# Editing a nanobody against purine nucleoside phosphorylase

The target is a bacterial purine nucleoside phosphorylase. Its binding site is mostly loops, mixing charged side chains, exposed backbone and hydrophobic patches.

Target sequence: MTSLIFPNWPQPTTVKTCSSTRLGGISLPPYDSLNLGKHVGDNPDVVDQNRQILAEVAELPQQPVWLEQVHGTRVVRLNGQPVENNKADAVYTNIPGQVCAVMTADCLPVLFCSSDGDEIAAAHAGWRGLCAGVLENTIRQFKAKPDQIQAWLGPAISAKEFEVGSEVMDAFVAQNSDLSKAFVHFGEKYLADIYLLAKLKLQSIGVKAIFGGTECTVNNKEKFFSYRRDGITGRMATLIWLI

Starting nanobody: QVQLVESGGGLVQAGDSLRLSCAASGRTYSIYTTAWFRQAPGKEREFVAAINRRGDITYYADSVRGRFTISKDNAKNTVNLRMNSLKSEDTAIYYCAANGKDSEDGGLEAEYFDYWGQGTQVTVSS

Structure prediction before any mutation:
């Protein structure tokens, strides 16, 4: 039984969104059942069928251009033409029918839309890409100004589970010492709040309308794939498109 | 900061069994996925089997499913590959590989593994 998450944010009527869960596909363990990633060891024909199931249940106008995510900051712009290079961690469009999607299993997916409902994006923010500026680069693609863009923070690893070494905290604090707020000592390591890190970085560039950030992929095994929990697992997707 | 050392390779006859071991040292608490790969002469390196940190999730390439068993001994920090019903096609250098907590992609293709052993030769004569 396929289960989708719908963002609770002030969504323009021209914008459609969803985030997938692990439920309602045909993959076998350890990818049971709605695995959308082809790089994780699952049968690629089964992944294609799962991608079709997603498209039917979510009523996608077409398959997204699935990215080869590399924890960088590159943003693909969709213009209706074939994409030559899908190695990127974010995707933007202002064209109806083009589906923006990112895949995760603990990393932070972020959806963006303009308040006029004519520009959209999705970004994959692991801690490396978040630190390096993937959200800022995504916002730069918009014609709308940051105070006219809203963000939804999709299902990711929560601060209760996101154990990191001091090198992660040091990288963020070197940019802005105020980002230390998102880290709590945990023995000789830290617990990082990737939702708060994303909020602080978006606020610093003028994005004020920020929503979501309430799930934990690690803590809800029945609903989410999680790399930190399972090590060999599938991927969920978070999607946005214009109608 | 993780070092992997394979052992147990050798020359065996078709139909025989062999057990490979991968000993991990260093920052082993950061390892989340351990895998075996193999590379035959003139061929690309290929995935064989993987096991997660707890030892409760495993995955196998189709060519070895049912013949090979991956297992983990957390007390000894070792991952083992028991290879039964060996065929000449199993002749290869076998590599142990691992990825850590920060390996957010977590894929099973070789590019996604941070740490590699030097390999151990397995030769299956007909």
């Amino acid at each position: 039984m396929t289960s989708l998450i719908f963002p609770n944010w002030p969504q323009p009527t021209t914008v459609k969104t969803c985030s997938s869960t692990r439920l309602g596909g045909i993959s076998l363990p350890p990818y049971d059942s709605l695995n959308l990633g082809k790089h994780v060891g699952d049968n690629p024909d089964v992944v294609d069928q799962n991608r079709q199931i997603l498209a039917e249940v979510a009523e996608l106008p077409q398959q997204p251009v699935w990215l080869e995510q590399v924890h960088g900051t590159r943003v693909v712009r969709l213009n209706g033409q074939p994409v030559e290079n899908n190695k990127a961690d974010a995707v933007y469009t202002n064209i109806p029918g083009q589906v923006c999607a990112v895949m995760t299993a603990d990393c932070l997916p972020v959806l963006f839309c303009s308040s006029d409902g004519d520009e959209i994006a999705a970004a994959h923010a692991g801690w490396r890409g978040l630190c390096a500026g993937v959200l800022e680069n995504t916002i730069r693609q918009f014609k709308a100004k940051p105070d006219q863009i809203q963000a939804w923070l999709g299902p990711a690893i929560s601060a209760k589970e996101f154990e990191v070494g001091s090198e992660v905290m040091d990288a963020f604090v070197a940019q802005n010492s105020d980002l230390s707020k998102a880290f709590v000592h945990f023995g000789e390591k830290y617990l990082a709040d990737i939702y708060l890190l994303a909020k602080l970085k978006l606020q610093s560039i003028g994005v004020k309308a920020i929503f979501g950030g309430t799930e934990c992929t690690v803590n809800n095994k029945e609903k989410f794939f999680s790399y930190r929990r399972d090590g060999i697992t599938g991927r969920m997707a978070t999607l946005i498109w214009l109608i | 900061q993780v070092q992997l050392v394979e052992s147990g390779g050798g020359l065996v006859q078709a139909g025989d069994s062999l057990r490979l071991s991968c000993a991990a040292s260093g920052r082993t608490y950061s390892i989340y996925t351990t895998a075996w790969f193999r590379q035959a002469p003139g061929k690309e390196r290929e995935f064989v089997a993987a096991i997660n940190r707890r030892g409760d999730i495993t995955y196998y390439a189709d060519s070895v499913r049912g013949r090979f068993t991956i297992s983990k001994d957390n007390a000894k920090n070792t991952v083992n590959l028991r290879m039964n019903s060996l065929k000449s096609e199993d002749t290869a250098i076998y590599y142990c590989a691992a990825n850590g907590k920060d390996s957010e992609d977590g894929g099973l293709e070789a590019e996604y593994f941070d740490y590699w052993g030097q390999g151990t030769q397995v030769t299956v004569s007909s």

All structures and binding outcomes here are computed predictions, not laboratory measurements. Each mutant is compared with the parent, the best design so far, and its edits carry forward only if it improves on that parent. Numbering runs sequentially along each chain, and edits always name nanobody residues.

## 1. D102→S + G107→Q

Q: Does D102→S + G107→Q weaken predicted binding?

A: Yes, greatly. In CDR3, serine loses the aspartate's salt bridge to target R228 and backbone hydrogen bond to target R128. Glutamine adds little, while binder L108 and Y112 lose contacts with target H39.

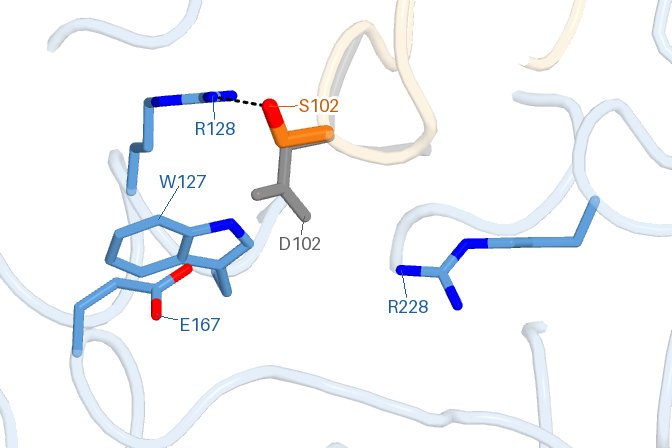
D102→S near target R128, E167 and R228, with the old side chain gray, the new one orange and target residues blue. Each close-up shows one of several predicted models, with close polar atoms joined by dashes; the text goes by what most predictions agree on, which may be fewer bonds.

## 2. Y32→D + G106→D

Q: Is Y32→D + G106→D at least as good as the parent?

A: No, it is predicted to fall far short. CDR1's Y32 rested against target Y227 and R228, while CDR3's G106 only grazed the site. The mutant cannot be placed reliably, so its contacts are unknown.

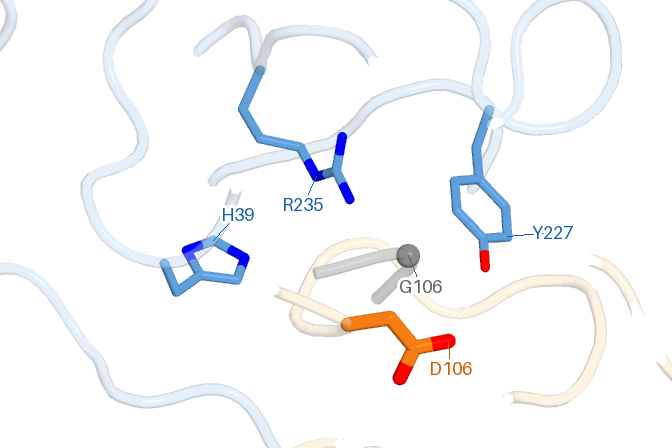
G106→D near target H39, Y227 and R235.

## 3. N99→F + G100→L

Q: Should I expect N99→F + G100→L to boost binding?

A: No, expect a decline. Both CDR3 residues hydrogen-bonded to target Y227. Phenylalanine packs there instead and leucine finds no steady partner, suggesting that packing compensates poorly for those bonds.

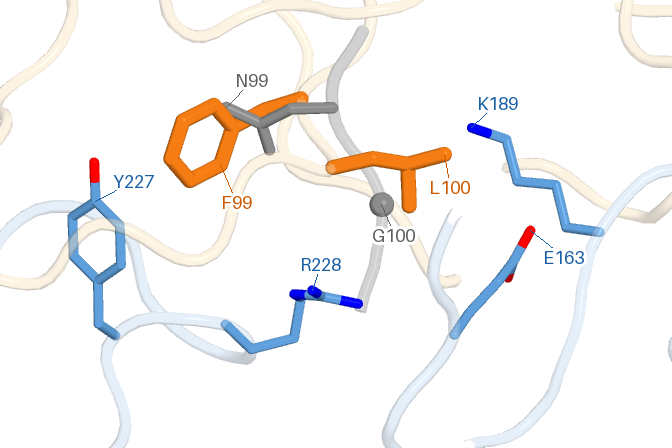
N99→F + G100→L near target Y227 and R228, with the parent overlaid on the new pose.

## 4. I51→P + N52→K + Y59→T

Q: Does I51→P + N52→K + Y59→T weaken predicted binding?

A: Yes, sharply, and no dependable pose emerges. In CDR2, N52 bonded to target D230's backbone, and Y59 covered target P30, Y31 and G41. Binder I51 hardly met the target, but proline could distort the chain.

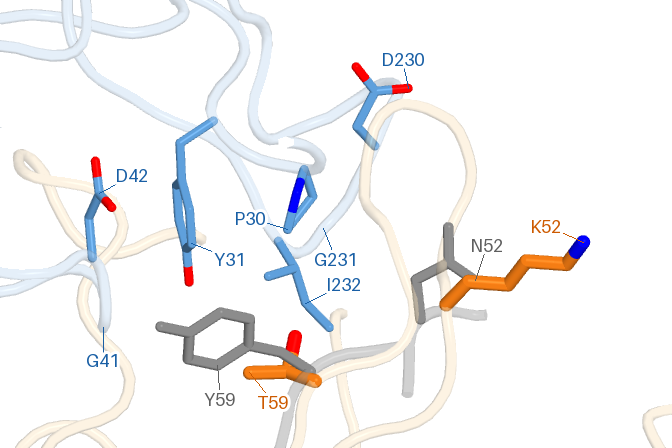
N52→K + Y59→T with target P30, Y31, G41 and D230.

## 5. Y59→F + G106→L + Y112→W

Q: Does Y59→F + G106→L + Y112→W measure up to the parent?

A: No, it falls short in the prediction. Phenylalanine keeps the packing but lacks the hydroxyl that bonded to target G41's backbone. Leucine gains packing against target Y227, and tryptophan against target H71, but binder D102 loses its bond to target R128.

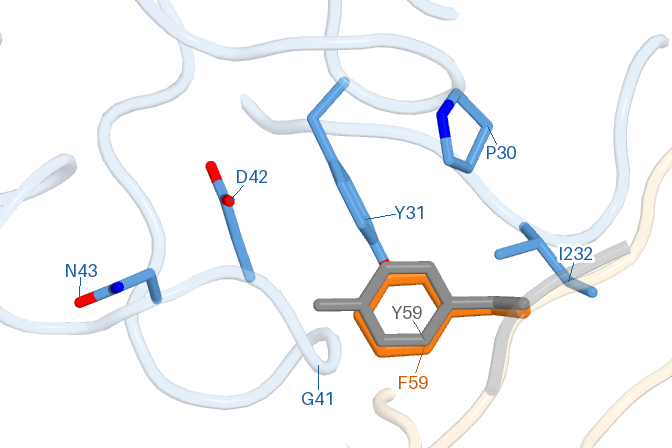
Y59→F beside target P30, Y31 and G41.

## 6. Y29→W + I57→F + D105→N

Q: Should I expect a boost from Y29→W + I57→F + D105→N?

A: No, expect a steep decline. Binder I57 lay against target P30, D230 and I232, binder D105 met target H71 and R235, and binder Y29 was peripheral. Without a trustworthy new pose, the cause stays unclear.

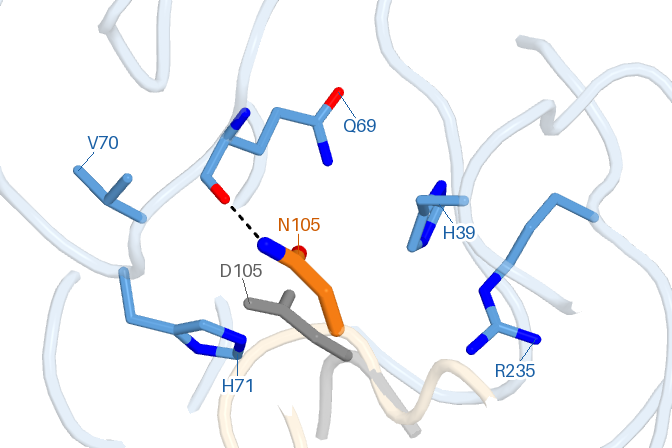
D105→N near target H39, H71 and R235.

## 7. D102→N + E109→P

Q: Does D102→N + E109→P make a weaker binder?

A: Not weaker; it is predicted to be stronger. Asparagine gives up the salt bridge to target R228 but packs against target H71 and hydrogen-bonds to target R128. Its neutrality may relieve repulsion from target E167. Binder position 109 still only brushes target H39. Both edits carry forward.

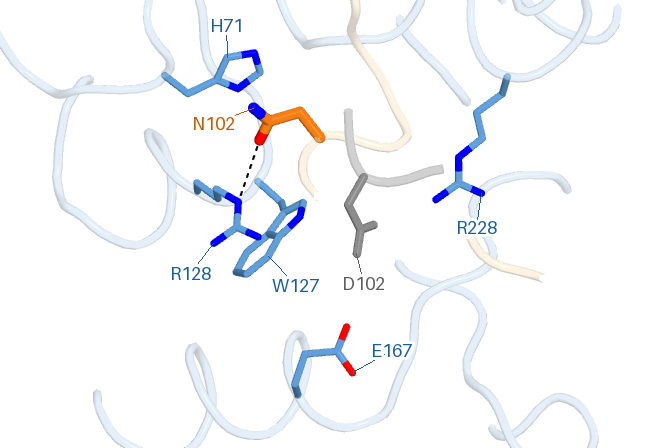
D102→N among target H71, R128, E167 and R228.

## 8. T33→M + R54→Q + T58→L

Q: Does T33→M + R54→Q + T58→L clear the bar set by the new parent?

A: No, predicted binding falls short. Methionine packs against target I232 but loses threonine's hydrogen bonds to target Y227 and G231. Glutamine forfeits the salt bridge to target D230, and binder position 58 stays marginal. The lost polar contacts plausibly matter.

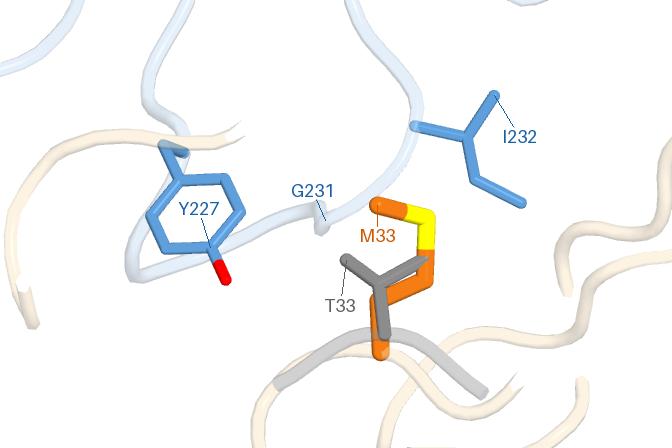
T33→M beside target Y227, G231 and I232.

## 9. I57→A + T58→Y + G107→A

Q: Is I57→A + T58→Y + G107→A likely to boost binding?

A: No, expect a large drop. Shortening binder I57 removes packing against target D230 and I232, leaving only P30. The tyrosine scarcely engages, and new packing between binder A107 and target H39 apparently cannot compensate.

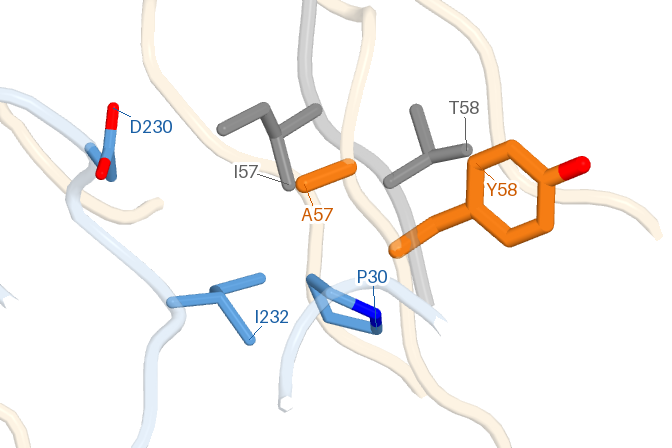
I57→A + T58→Y near target P30, D230 and I232.

## 10. I57→L + K101→W + N102→T

Q: Does I57→L + K101→W + N102→T weaken modelled binding?

A: Yes. Tryptophan spreads over target E163, V164, G165 and K189, but leucine loses target P30 and I232, and threonine loses target H71. Binder T33 and N52 also lose bonds to the backbone of target G231 and D230.

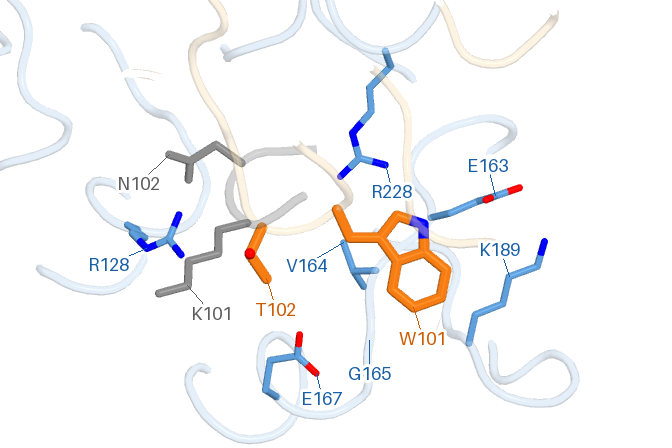
K101→W + N102→T near target R128, E163 and K189, with the parent overlaid on the new pose.

## 11. R27→K + I51→V + G106→Y

Q: Is R27→K + I51→V + G106→Y at least a match for the parent?

A: No, it is predicted to be far weaker. Lysine loses the salt bridge to target E167, valine stays peripheral, and tyrosine adds packing against target Y227, G231, I232 and R235. These contacts do not readily explain so large a drop.

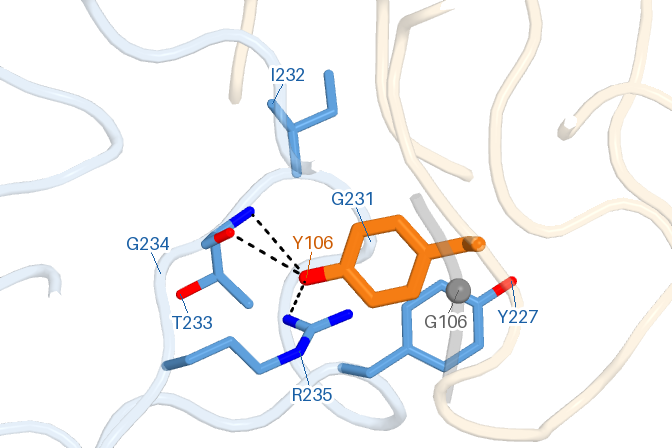
G106→Y among target Y227, G231, I232 and R235.

## 12. Y32→A + S103→A + L108→F

Q: Should I expect Y32→A + S103→A + L108→F to improve binding?

A: No, expect a severe decline, with no reliable pose. The alanines remove side chains that hydrogen-bonded to target R228, while phenylalanine replaces a leucine seated on target V40 and G41. Any of these could contribute.

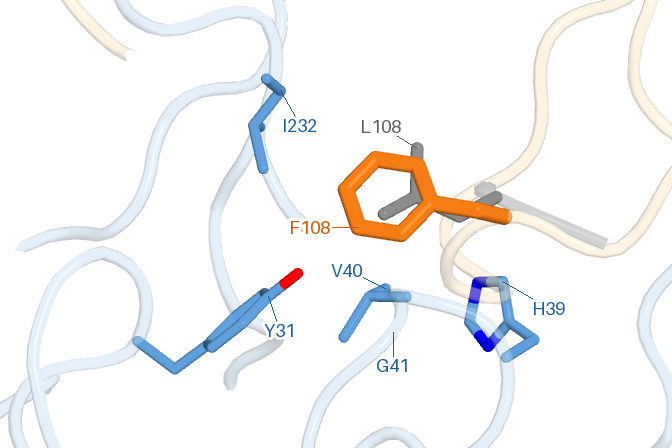
L108→F with target H39, V40 and G41.

## 13. Y32→I + K101→D + S103→Y

Q: Does Y32→I + K101→D + S103→Y weaken the binder?

A: No, predicted binding is stronger. The new CDR3 tyrosine packs against target W127, V164 and V168 and hydrogen-bonds to target E167 and G165. Isoleucine retains packing on target Y227, and aspartate keeps the backbone bond to target R128. The ring and hydroxyl seem suited to this mixed patch, though no edit is tested alone. All three carry forward.

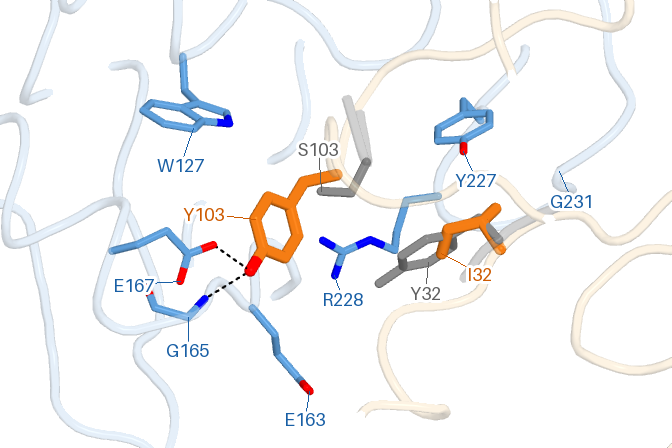
Y32→I + S103→Y with target W127, G165, E167 and Y227.

## 14. Y59→W + G107→N

Q: Does Y59→W + G107→N hold up against the new parent?

A: No, computed binding falls short. Tryptophan keeps most of tyrosine's contacts but loses target I232, while asparagine engages target H39 and R235. Binder T33 and R54 also shed contacts, perhaps because the larger residues shift the fit.

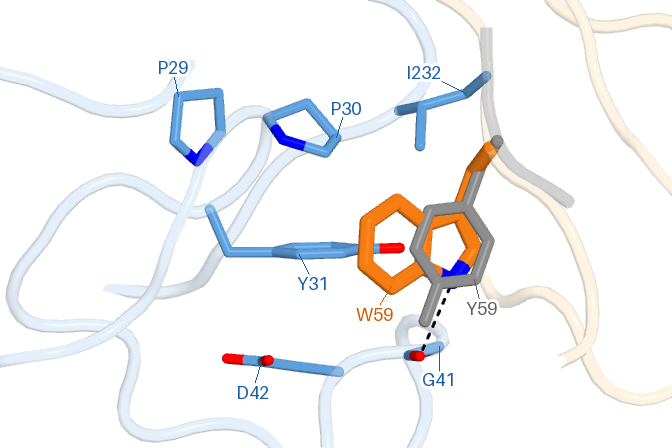
Y59→W beside target P30, Y31, G41 and I232.

## 15. N102→D + D105→E + P109→E

Q: Should I expect N102→D + D105→E + P109→E to boost binding?

A: Yes, a boost is predicted. The longer binder E105 trades target H71 and R235 for hydrogen bonds to target H124 and the backbone of target A105, D106 and C107. The other edits restore starting residues: binder D102 now forms a salt bridge with target R128, and binder E109 keeps proline's contact with target H39. All three carry forward.

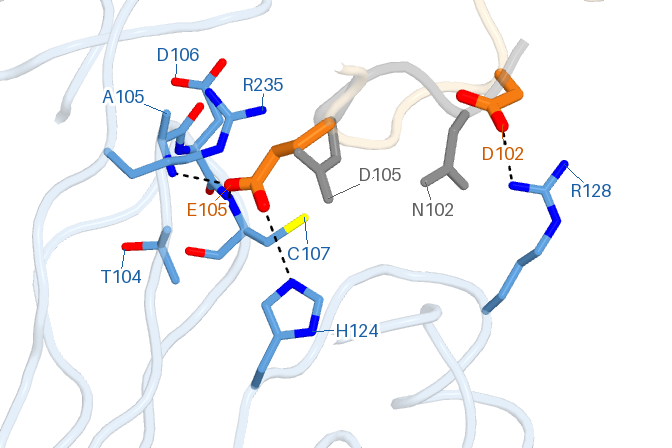
N102→D + D105→E with target A105, D106, C107, H124 and R128.

## 16. I51→K + L108→M

Q: Does I51→K + L108→M weaken predicted binding?

A: Yes. Lysine remains at the interface's edge, and methionine keeps leucine's contacts with target H39, V40 and G41. The effect may be indirect, since binder D101 and D102 lose their salt bridges to target R228 and R128.

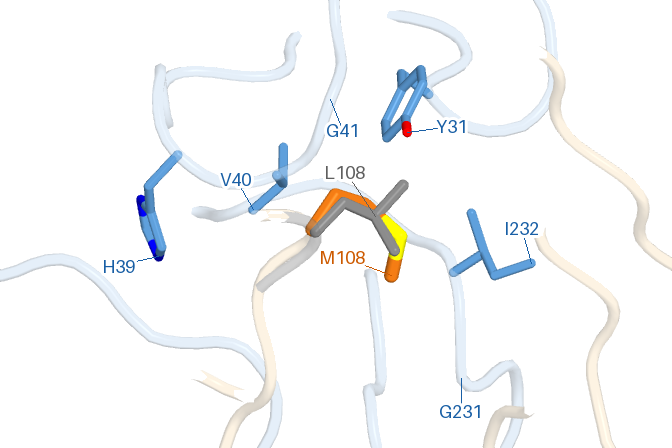
L108→M beside target H39, V40 and G41.

## What this target wants

Mutant 15 is the best design, predicted to bind far better than the start. Its net edits are Y32→I + K101→D + S103→Y + D105→E.

Final nanobody: QVQLVESGGGLVQAGDSLRLSCAASGRTYSIITTAWFRQAPGKEREFVAAINRRGDITYYADSVRGRFTISKDNAKNTVNLRMNSLKSEDTAIYYCAANGDDYEEGGLEAEYFDYWGQGTQVTVSS

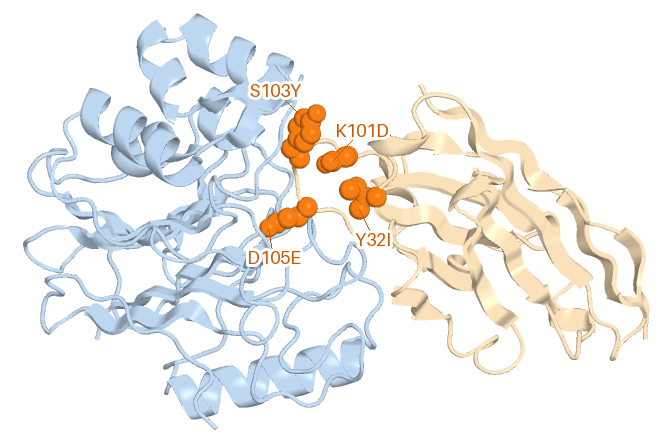
The final complex, with the target pale blue, the binder pale orange and side chains that differ from the start as orange spheres.

The predictions favor an acidic CDR3 around an aromatic anchor. Binder D101 pairs with target R228, and binder D102 and E104 with target R128, though asparagine also served at 102. Binder Y103 supplies a ring for target F162, V164 and V168 and a hydroxyl for polar neighbors, while binder E105 has the length to reach exposed target backbone.

Elsewhere on the binder, they favor hydrogen-bonding side chains at T33, N52 and N99, a positive charge at R54, aliphatic packing at I32, I57 and L108, and tyrosine at 59.

They disfavor enlarging binder G106 or G107, replacing I51, I57, Y59 or L108, and putting alanine or aspartate at 32. Because edits always came in groups, these preferences are inferences, but added bulk repeatedly fared poorly when existing hydrogen bonds or salt bridges were lost alongside it.